Reading the interface of a minibinder against a RES domain protein

The target is a RES domain-containing protein from Actinomycetota, possibly just one domain of it: MLLYRVFPYLPGASPGEPGSPTYLHRPQGRNRLDNQGVYDTWYFGLSPAAAIGEVFGDFVEWSAEMFLLPALPGSVKALGIYEVDDDIGVLDLDDARNLLARGLRPTQVIGRNRPVTQEWALSIYREQKWAGVRWWSYQRPHWTIYCLWVPVGDDCPATFLRIDDLDTSHPSVVDAANSLGRPIA

The starting design is a 92-residue minibinder: MRVDAFFDDDKLEVEIYDEDDDDEPDKTLSAKPGDPVSGLPPDATIISQKRGVTLYASRNPETDLLTLQLGDQSADVTAANLLEALDQLSHA

Here is the predicted structure of the unmutated complex.
């Protein structure tokens, strides 16, 4: 099964360095499903458009400059393509039965209250059954997002396959922008 | 030095600590939706634009530092601090 991630790619970066497809900033703690000191968290889209939307979806206007990062000269925000086993055990939070079983409402899944989202993520992690969760993007319910967790300090849980370069003419960038009604400069 | 970037409801805060073990930030940038933005360099790049608030970064031409700008406030940070802020806001 393929998963997708948009990140600032620097060709030639080592696995432990910013710009590598397998680099993860540590410590984590601020993102939606993070629980600092308990596990490390990786976020992916199930499609190129989902991953592009996760990074750029809130930008009012999309432009060539959005792919640049001054802190990492020579990098370009690119589409990473990764693979996981098709039988990877993730809890599907777009299934109402899974929410009902845990006393969760859809608004708690996609809400902006980080303590709430981090709390239910920790509860699911402590079930000791799941490699992560999947849910829908608040940008578009049709877009699926994956969160995979690993022991603190462990390597990327997905196998990196390749990079696809992004710009404002890339078909998946155009598709995501059109789906969200974002103008491209 | 470390940075801590986060939303408190719709307000974006970027706290800058000169020492890793400081209990209080040495500088705080803060903005809400609709706050004016002024003094942007022509090479400013959007780091985050969420909930109607935009965080910018640009190169300082005289140093190895980067200038973070939020509303009409700015502070110089290292490349590592900018990467910290980007990561902290990536899946907000």
């Amino acid at each position: 099964m393929l998963l997708y991630r948009v990140f600032p790619y620097l060709p030639g970066a080592s696995p432990g360095e910013p710009g590598s497809p397998t680099y993860l900033h540590r410590p984590q703690g601020r993102n939606r499903l993070d629980n600092q000191g308990v596990y490390d968290t990786w976020y992916f889209g199930l499609s190129p458009a989902a991953a592009i939307g996760e990074v750029f979806g809130d930008f009012v206007e999309w432009s060539a400059e959005m792919f640049l990062l001054p802190a990492l000269p020579g990098s370009v925000k690119a589409l990473g393509i990764y693979e996981v086993d098709d039988d990877i055990g993730v809890l599907d939070l777009d299934d109402a039965r899974n929410l009902l079983a845990r006393g969760l409402r859809p608004t708690q899944v996609i809400g902006r209250n980080r303590p709430v989202t981090q709390e239910w993520a920790l509860s699911i992690y402590r079930e000791q059954k799941w490699a992560g969760v999947r849910w829908w993007s608040y940008q578009r319910p049709h877009w699926t997002i994956y969160c995979l967790w690993v022991p603190v300090g462990d390597d990327c849980p997905a196998t990196f396959l390749r990079i696809d370069d992004l710009d404002t003419s890339h078909p998946s960038v155009v598709d995501a922008a059109n789906s969200l009604g974002r103008p491209i400069a | 030095m470390r940075v801590d970037a986060f939303f408190d409801d719709d307000k974006l805060e970027v706290e800058i600590y000169d020492e890793d073990d400081d209990d209080e930030p040495d500088k705080t940038l803060s903005a809400k939706p609709g706050d004016p933005v002024s003094g942007l360099p022509p090479d400013a790049t959007i780091i985050s634009q969420k909930r109607g608030v935009t965080l910018y970064a640009s190169r300082n031409p005289e140093t190895d530092l980067l200038t973070l700008q939020l509303g009409d406030q700015s502070a110089d940070v290292t490349a590592a601090n900018l990467l910290e802020a980007l990561d902290q806001l990536s899946h907000a």

The site is made largely of target loops. In the starting model, the target's nonpolar F59, L69, P70 and A71 meet the binder's later strands and helix. The target's H25, R30 and N31 form a polar patch facing the helix and first strand, while its D58 and R112 form salt bridges with the binder. All structures and binding changes described here are computed predictions, not experimental observations. Each variant is compared with the incumbent, the best design so far.

What follows from R59L, in the binder's fifth strand?

Prediction: The edit is expected to hurt binding greatly. Arginine hydrogen-bonds to the backbone of target P70, which a leucine side chain cannot do. The variant has no reliably modelled placement, however, so the cause is uncertain.

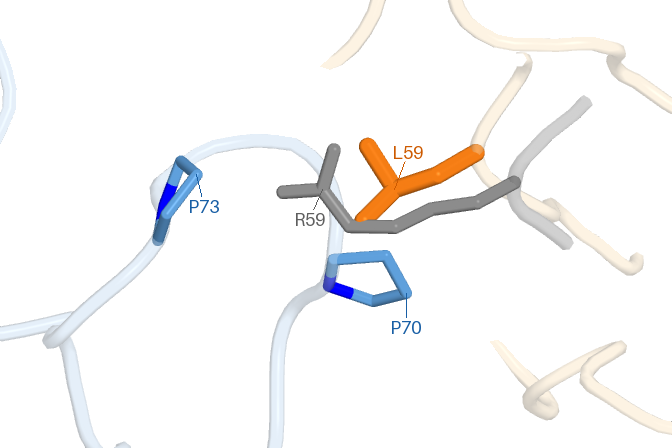
R59L beside target P70 and P73, with the old side chain gray, the new one orange and target residues blue. Throughout, dashed lines are the polar contacts of just the one model drawn; the text counts only contacts that most of the models share.

How does Q88E, in the helix, fare?

Prediction: It is far inferior by the score. Glutamine rests against target R30. A negative charge might seem a natural partner for that arginine, yet the model cannot settle on a bound arrangement.

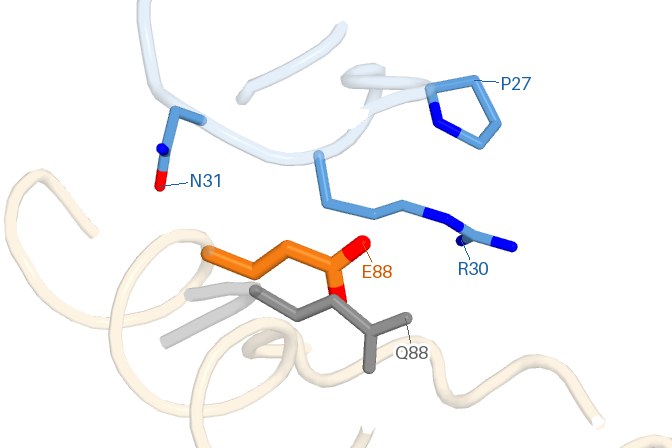
Q88E with target P27, R30 and N31.

What does F6I/L89E do?

Prediction: The pair is predicted to impair binding severely. In the incumbent, F6 on the first strand lies against target R30, and L89 on the helix grazes target N31. No dependable complex emerges, and neither edit can be blamed alone.

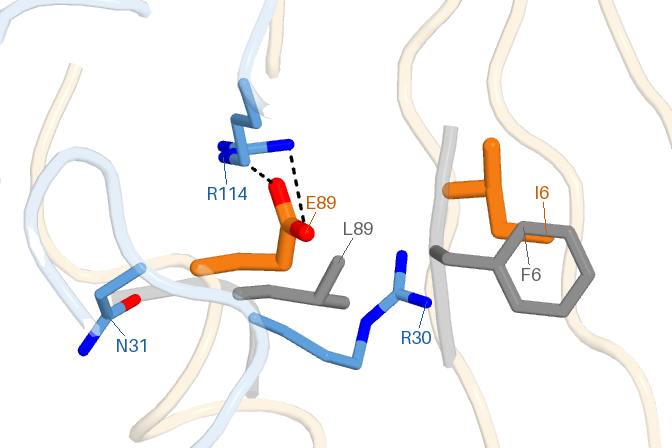
F6I/L89E with target R30, N31 and R114.

How does Q88D compare with the incumbent?

Prediction: It is inferior by the score. Aspartate lies against target R30 as glutamine does, so the contacts do not explain the drop. Since both acids lose here, a neutral amide may suit this position better.

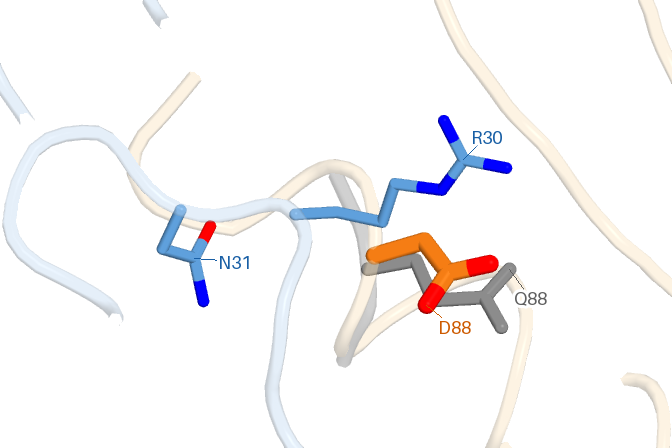
Q88D near target R30 and N31.

What about A92G, at the binder's C-terminus?

Prediction: This is expected to hurt substantially. Alanine only brushes target N31, R32 and R114, yet the glycine variant cannot be placed with confidence. Added flexibility just past the helix is one possible reason.

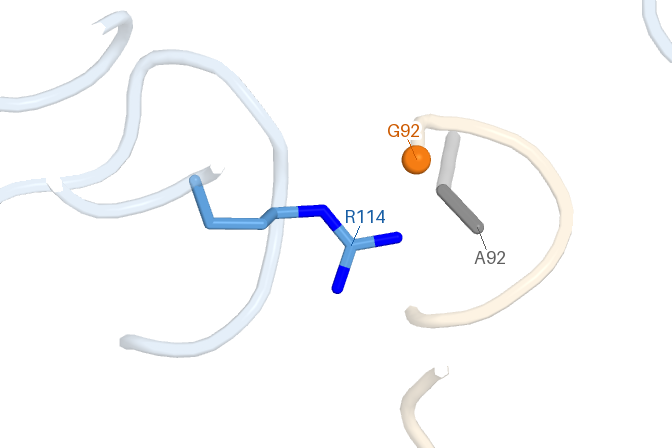
A92G beside target R114.

What is the effect of L89Y, in the helix?

Prediction: By the score, it is far inferior. Tyrosine, like leucine, hardly reaches target N31. Elsewhere, binder K50 trades its salt bridge with target D58 for a hydrogen bond to the target's E54 backbone, and binder I47 replaces T45 against target P70. These shifts offer no clear cause.

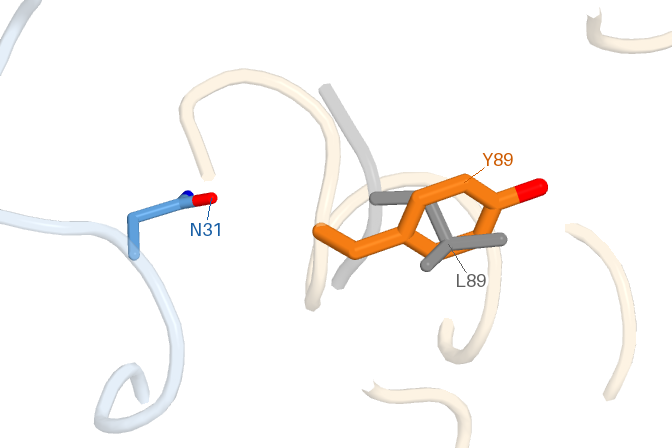
L89Y beside target N31.

What happens with K50R, in the fourth strand?

Prediction: The edit is predicted to impair binding sharply. Lysine forms a salt bridge with target D58. Arginine keeps the charge, but its placement is unresolved, perhaps because the broader guanidinium group fits poorly.

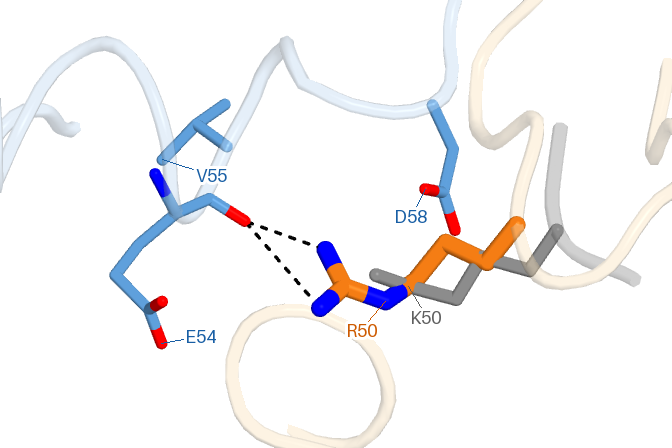
K50R with target E54, V55 and D58.

Where does F6M/R59Q stand?

Prediction: It is far inferior by the score. Methionine only skims target R30, and glutamine lacks arginine's hydrogen bond to target P70. Binder K50 also loses its salt bridge, and binder L66 and L83 lose contact with target P70 and A71, respectively. Either edit could be responsible.

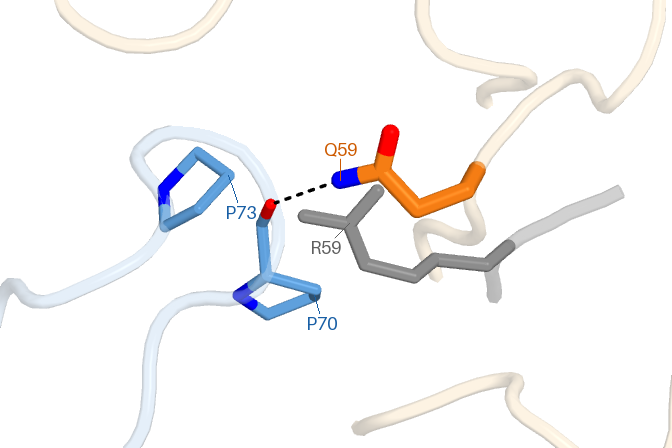
R59Q near target P70 and P73.

What comes of I46P/R59E, in the fourth and fifth strands?

Prediction: The pair is expected to help, and it becomes the incumbent. Proline gives up isoleucine's contact with target F59, while glutamate loses the hydrogen bond to target P70 and only grazes P70 and A71. The binder shifts: its E15 forms a salt bridge with target R30, and its I47 meets target L69 and makes a backbone hydrogen bond to target K77. The salt bridges of binder D10 and K50 disappear. The benefit plausibly comes from this repositioning, though neither edit is isolated.

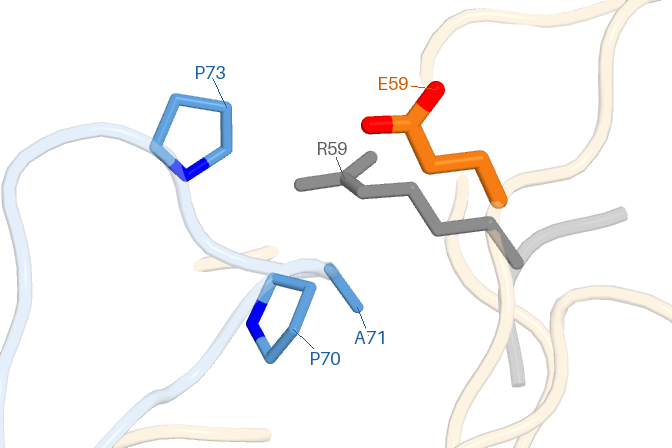
R59E with target P70, A71 and P73.

How does S48L/L86K fare?

Prediction: Together these edits are expected to hurt badly. In the incumbent, L86 sits against target P8 and L69, while S48 brushes target F59 and K77. The variant docks differently, with its lysine forming a salt bridge to target D94 and its leucine just reaching target P141. A charge may be unwelcome on the original nonpolar patch, but S48L could contribute too.

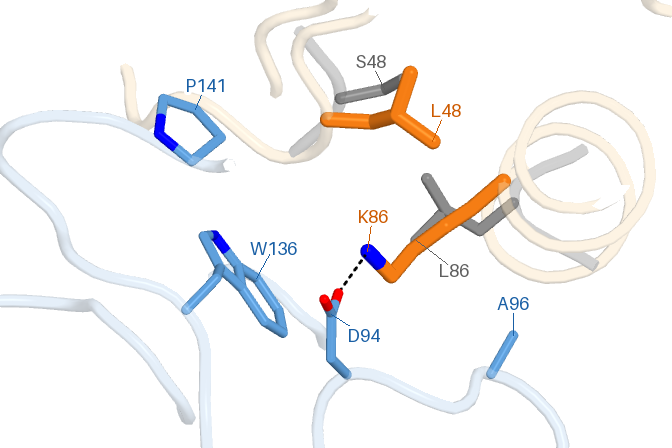
S48L/L86K, with the binders superimposed, near target D94, A96, W136 and P141.

What does H91N, late in the helix, do?

Prediction: It is predicted to improve binding and is carried forward. Histidine rests against target R5 and Y43. Asparagine keeps the Y43 contact and hydrogen-bonds to R5, while binder D87 gains contact with target Y23. The compact amide probably presents a better-placed acceptor to the arginine.

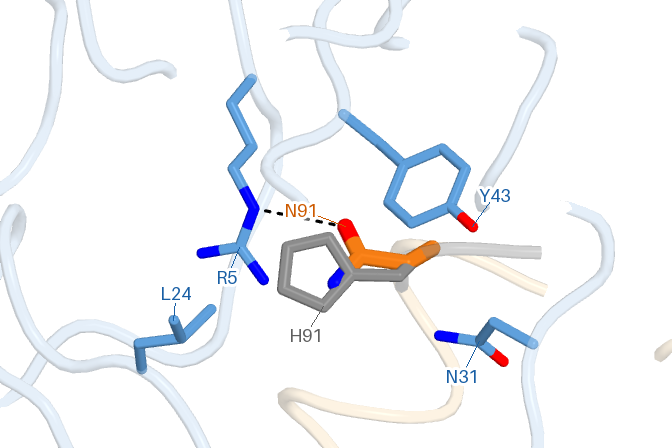
H91N among target R5, L24, N31 and Y43.

What follows from F6L?

Prediction: The variant is far inferior by the score. Phenylalanine lies against target R30, whereas leucine yields no trustworthy complex. A flat aromatic ring can interact favorably with arginine, so hydrophobicity alone may be insufficient here.

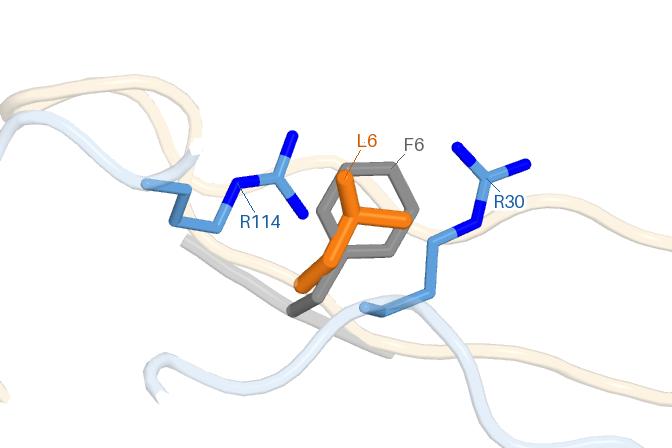
F6L overlaid on the incumbent's pose, with target R30 and R114.

And Q49N, in the fourth strand?

Prediction: This edit is predicted to impair binding greatly. Glutamine lies against target F59, and with asparagine the binder's position becomes uncertain. The amide is retained, so the lost methylene may be needed for reach.

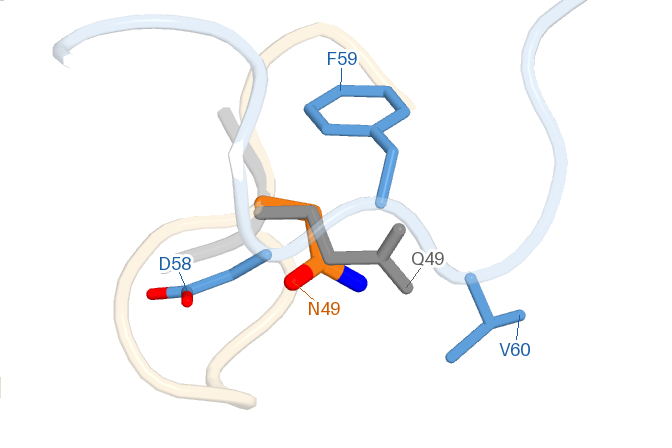
Q49N overlaid on the incumbent's pose, with target D58, F59 and V60.

What is the effect of E84D, in the helix?

Prediction: It is superior by the score and joins the incumbent. Aspartate keeps glutamate's hydrogen bonds to target Y23 and H25 and adds close contact with target P18 and Y23. Binder S90 gains a hydrogen bond to target R5, although binder D87 leaves Y23. The shorter acid may let the helix sit more snugly.

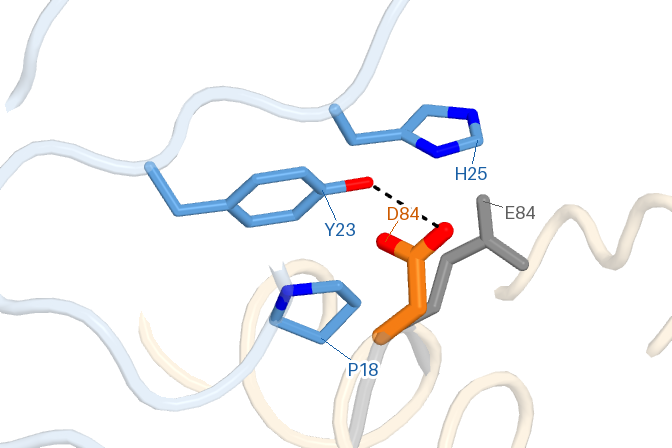
E84D with target P18, Y23 and H25.

How does F6Y compare?

Prediction: Binding is expected to stay about the same, so F6 remains. Tyrosine keeps the contact with target R30 and also meets target R114, without evident benefit. Set beside the leucine result, this suggests that the aromatic ring is what matters.

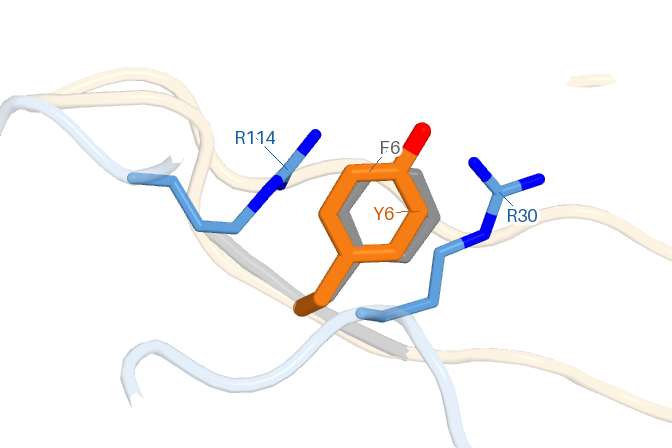
F6Y beside target R30 and R114.

What happens with D84Q?

Prediction: The edit is expected to hurt. Glutamine retains aspartate's contacts with target P18 and Y23 but loses H25. Binder D87, S90 and N91 also lose their hydrogen bonds to target R5. A longer, neutral side chain seems to unsettle the helix well beyond the edited position.

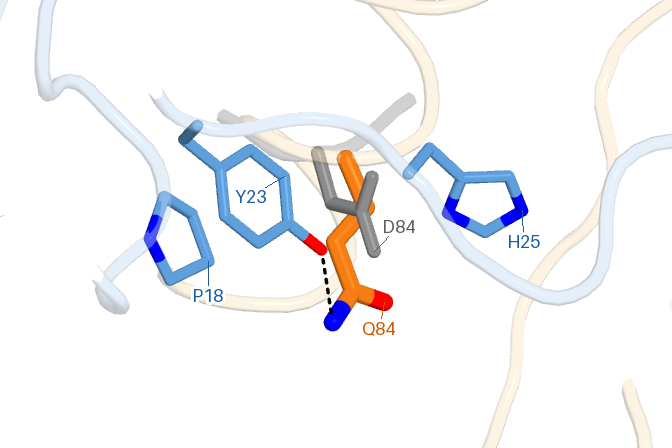
D84Q with target P18, Y23 and H25.

What does L66V, in the sixth strand, do?

Prediction: It is roughly level by the score, and L66 stays. Leucine rests against target L72, while the smaller valine only skims target A71 and L72. That contact appears to contribute little.

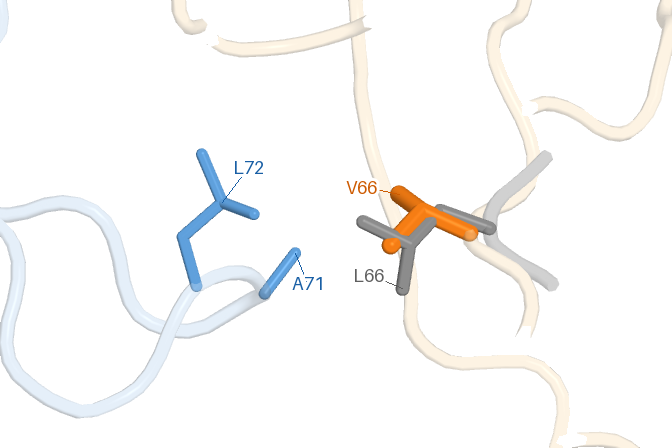
L66V near target A71 and L72.

The best design overall carries I46P/R59E/E84D/H91N. It is far superior to the start by the score, and its interface is predicted with confidence: MRVDAFFDDDKLEVEIYDEDDDDEPDKTLSAKPGDPVSGLPPDATPISQKRGVTLYASENPETDLLTLQLGDQSADVTAANLLDALDQLSNA

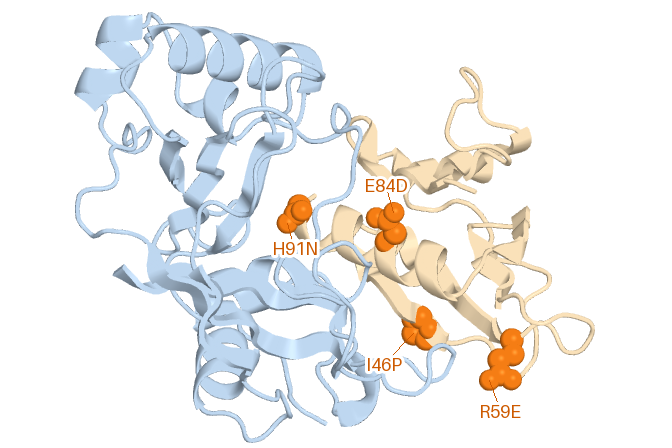
The whole final complex, with the target pale blue, the binder pale orange and side chains that differ from the start as orange spheres.

Against this target, the predictions favor a binder helix that combines nonpolar contacts with short polar side chains. Binder L82, L83 and L86 cover the target's P8, L10, P18, L69 and L72. A short acid at binder position 84 engages target Y23 and H25, and a small amide at 91 joins binder D87 and S90 around target R5. Glutamine is preferred to either acid at 88, at least in the starting design.

On the binder's strands, the predictions favor an aromatic ring at 6 against target R30, which also pairs with binder E15, and glutamine at 49 against target F59. Binder I47 meets target L69 and K77 in the final model. P46 and E59 are supported only as a pair, while position 66 tolerates valine.

The predictions disfavor leucine at binder position 6, a shorter amide at 49 and glutamine at 84, along with arginine at 50, tyrosine at 89 and glycine at 92 in the starting design. A charge at 86 is probably also best avoided.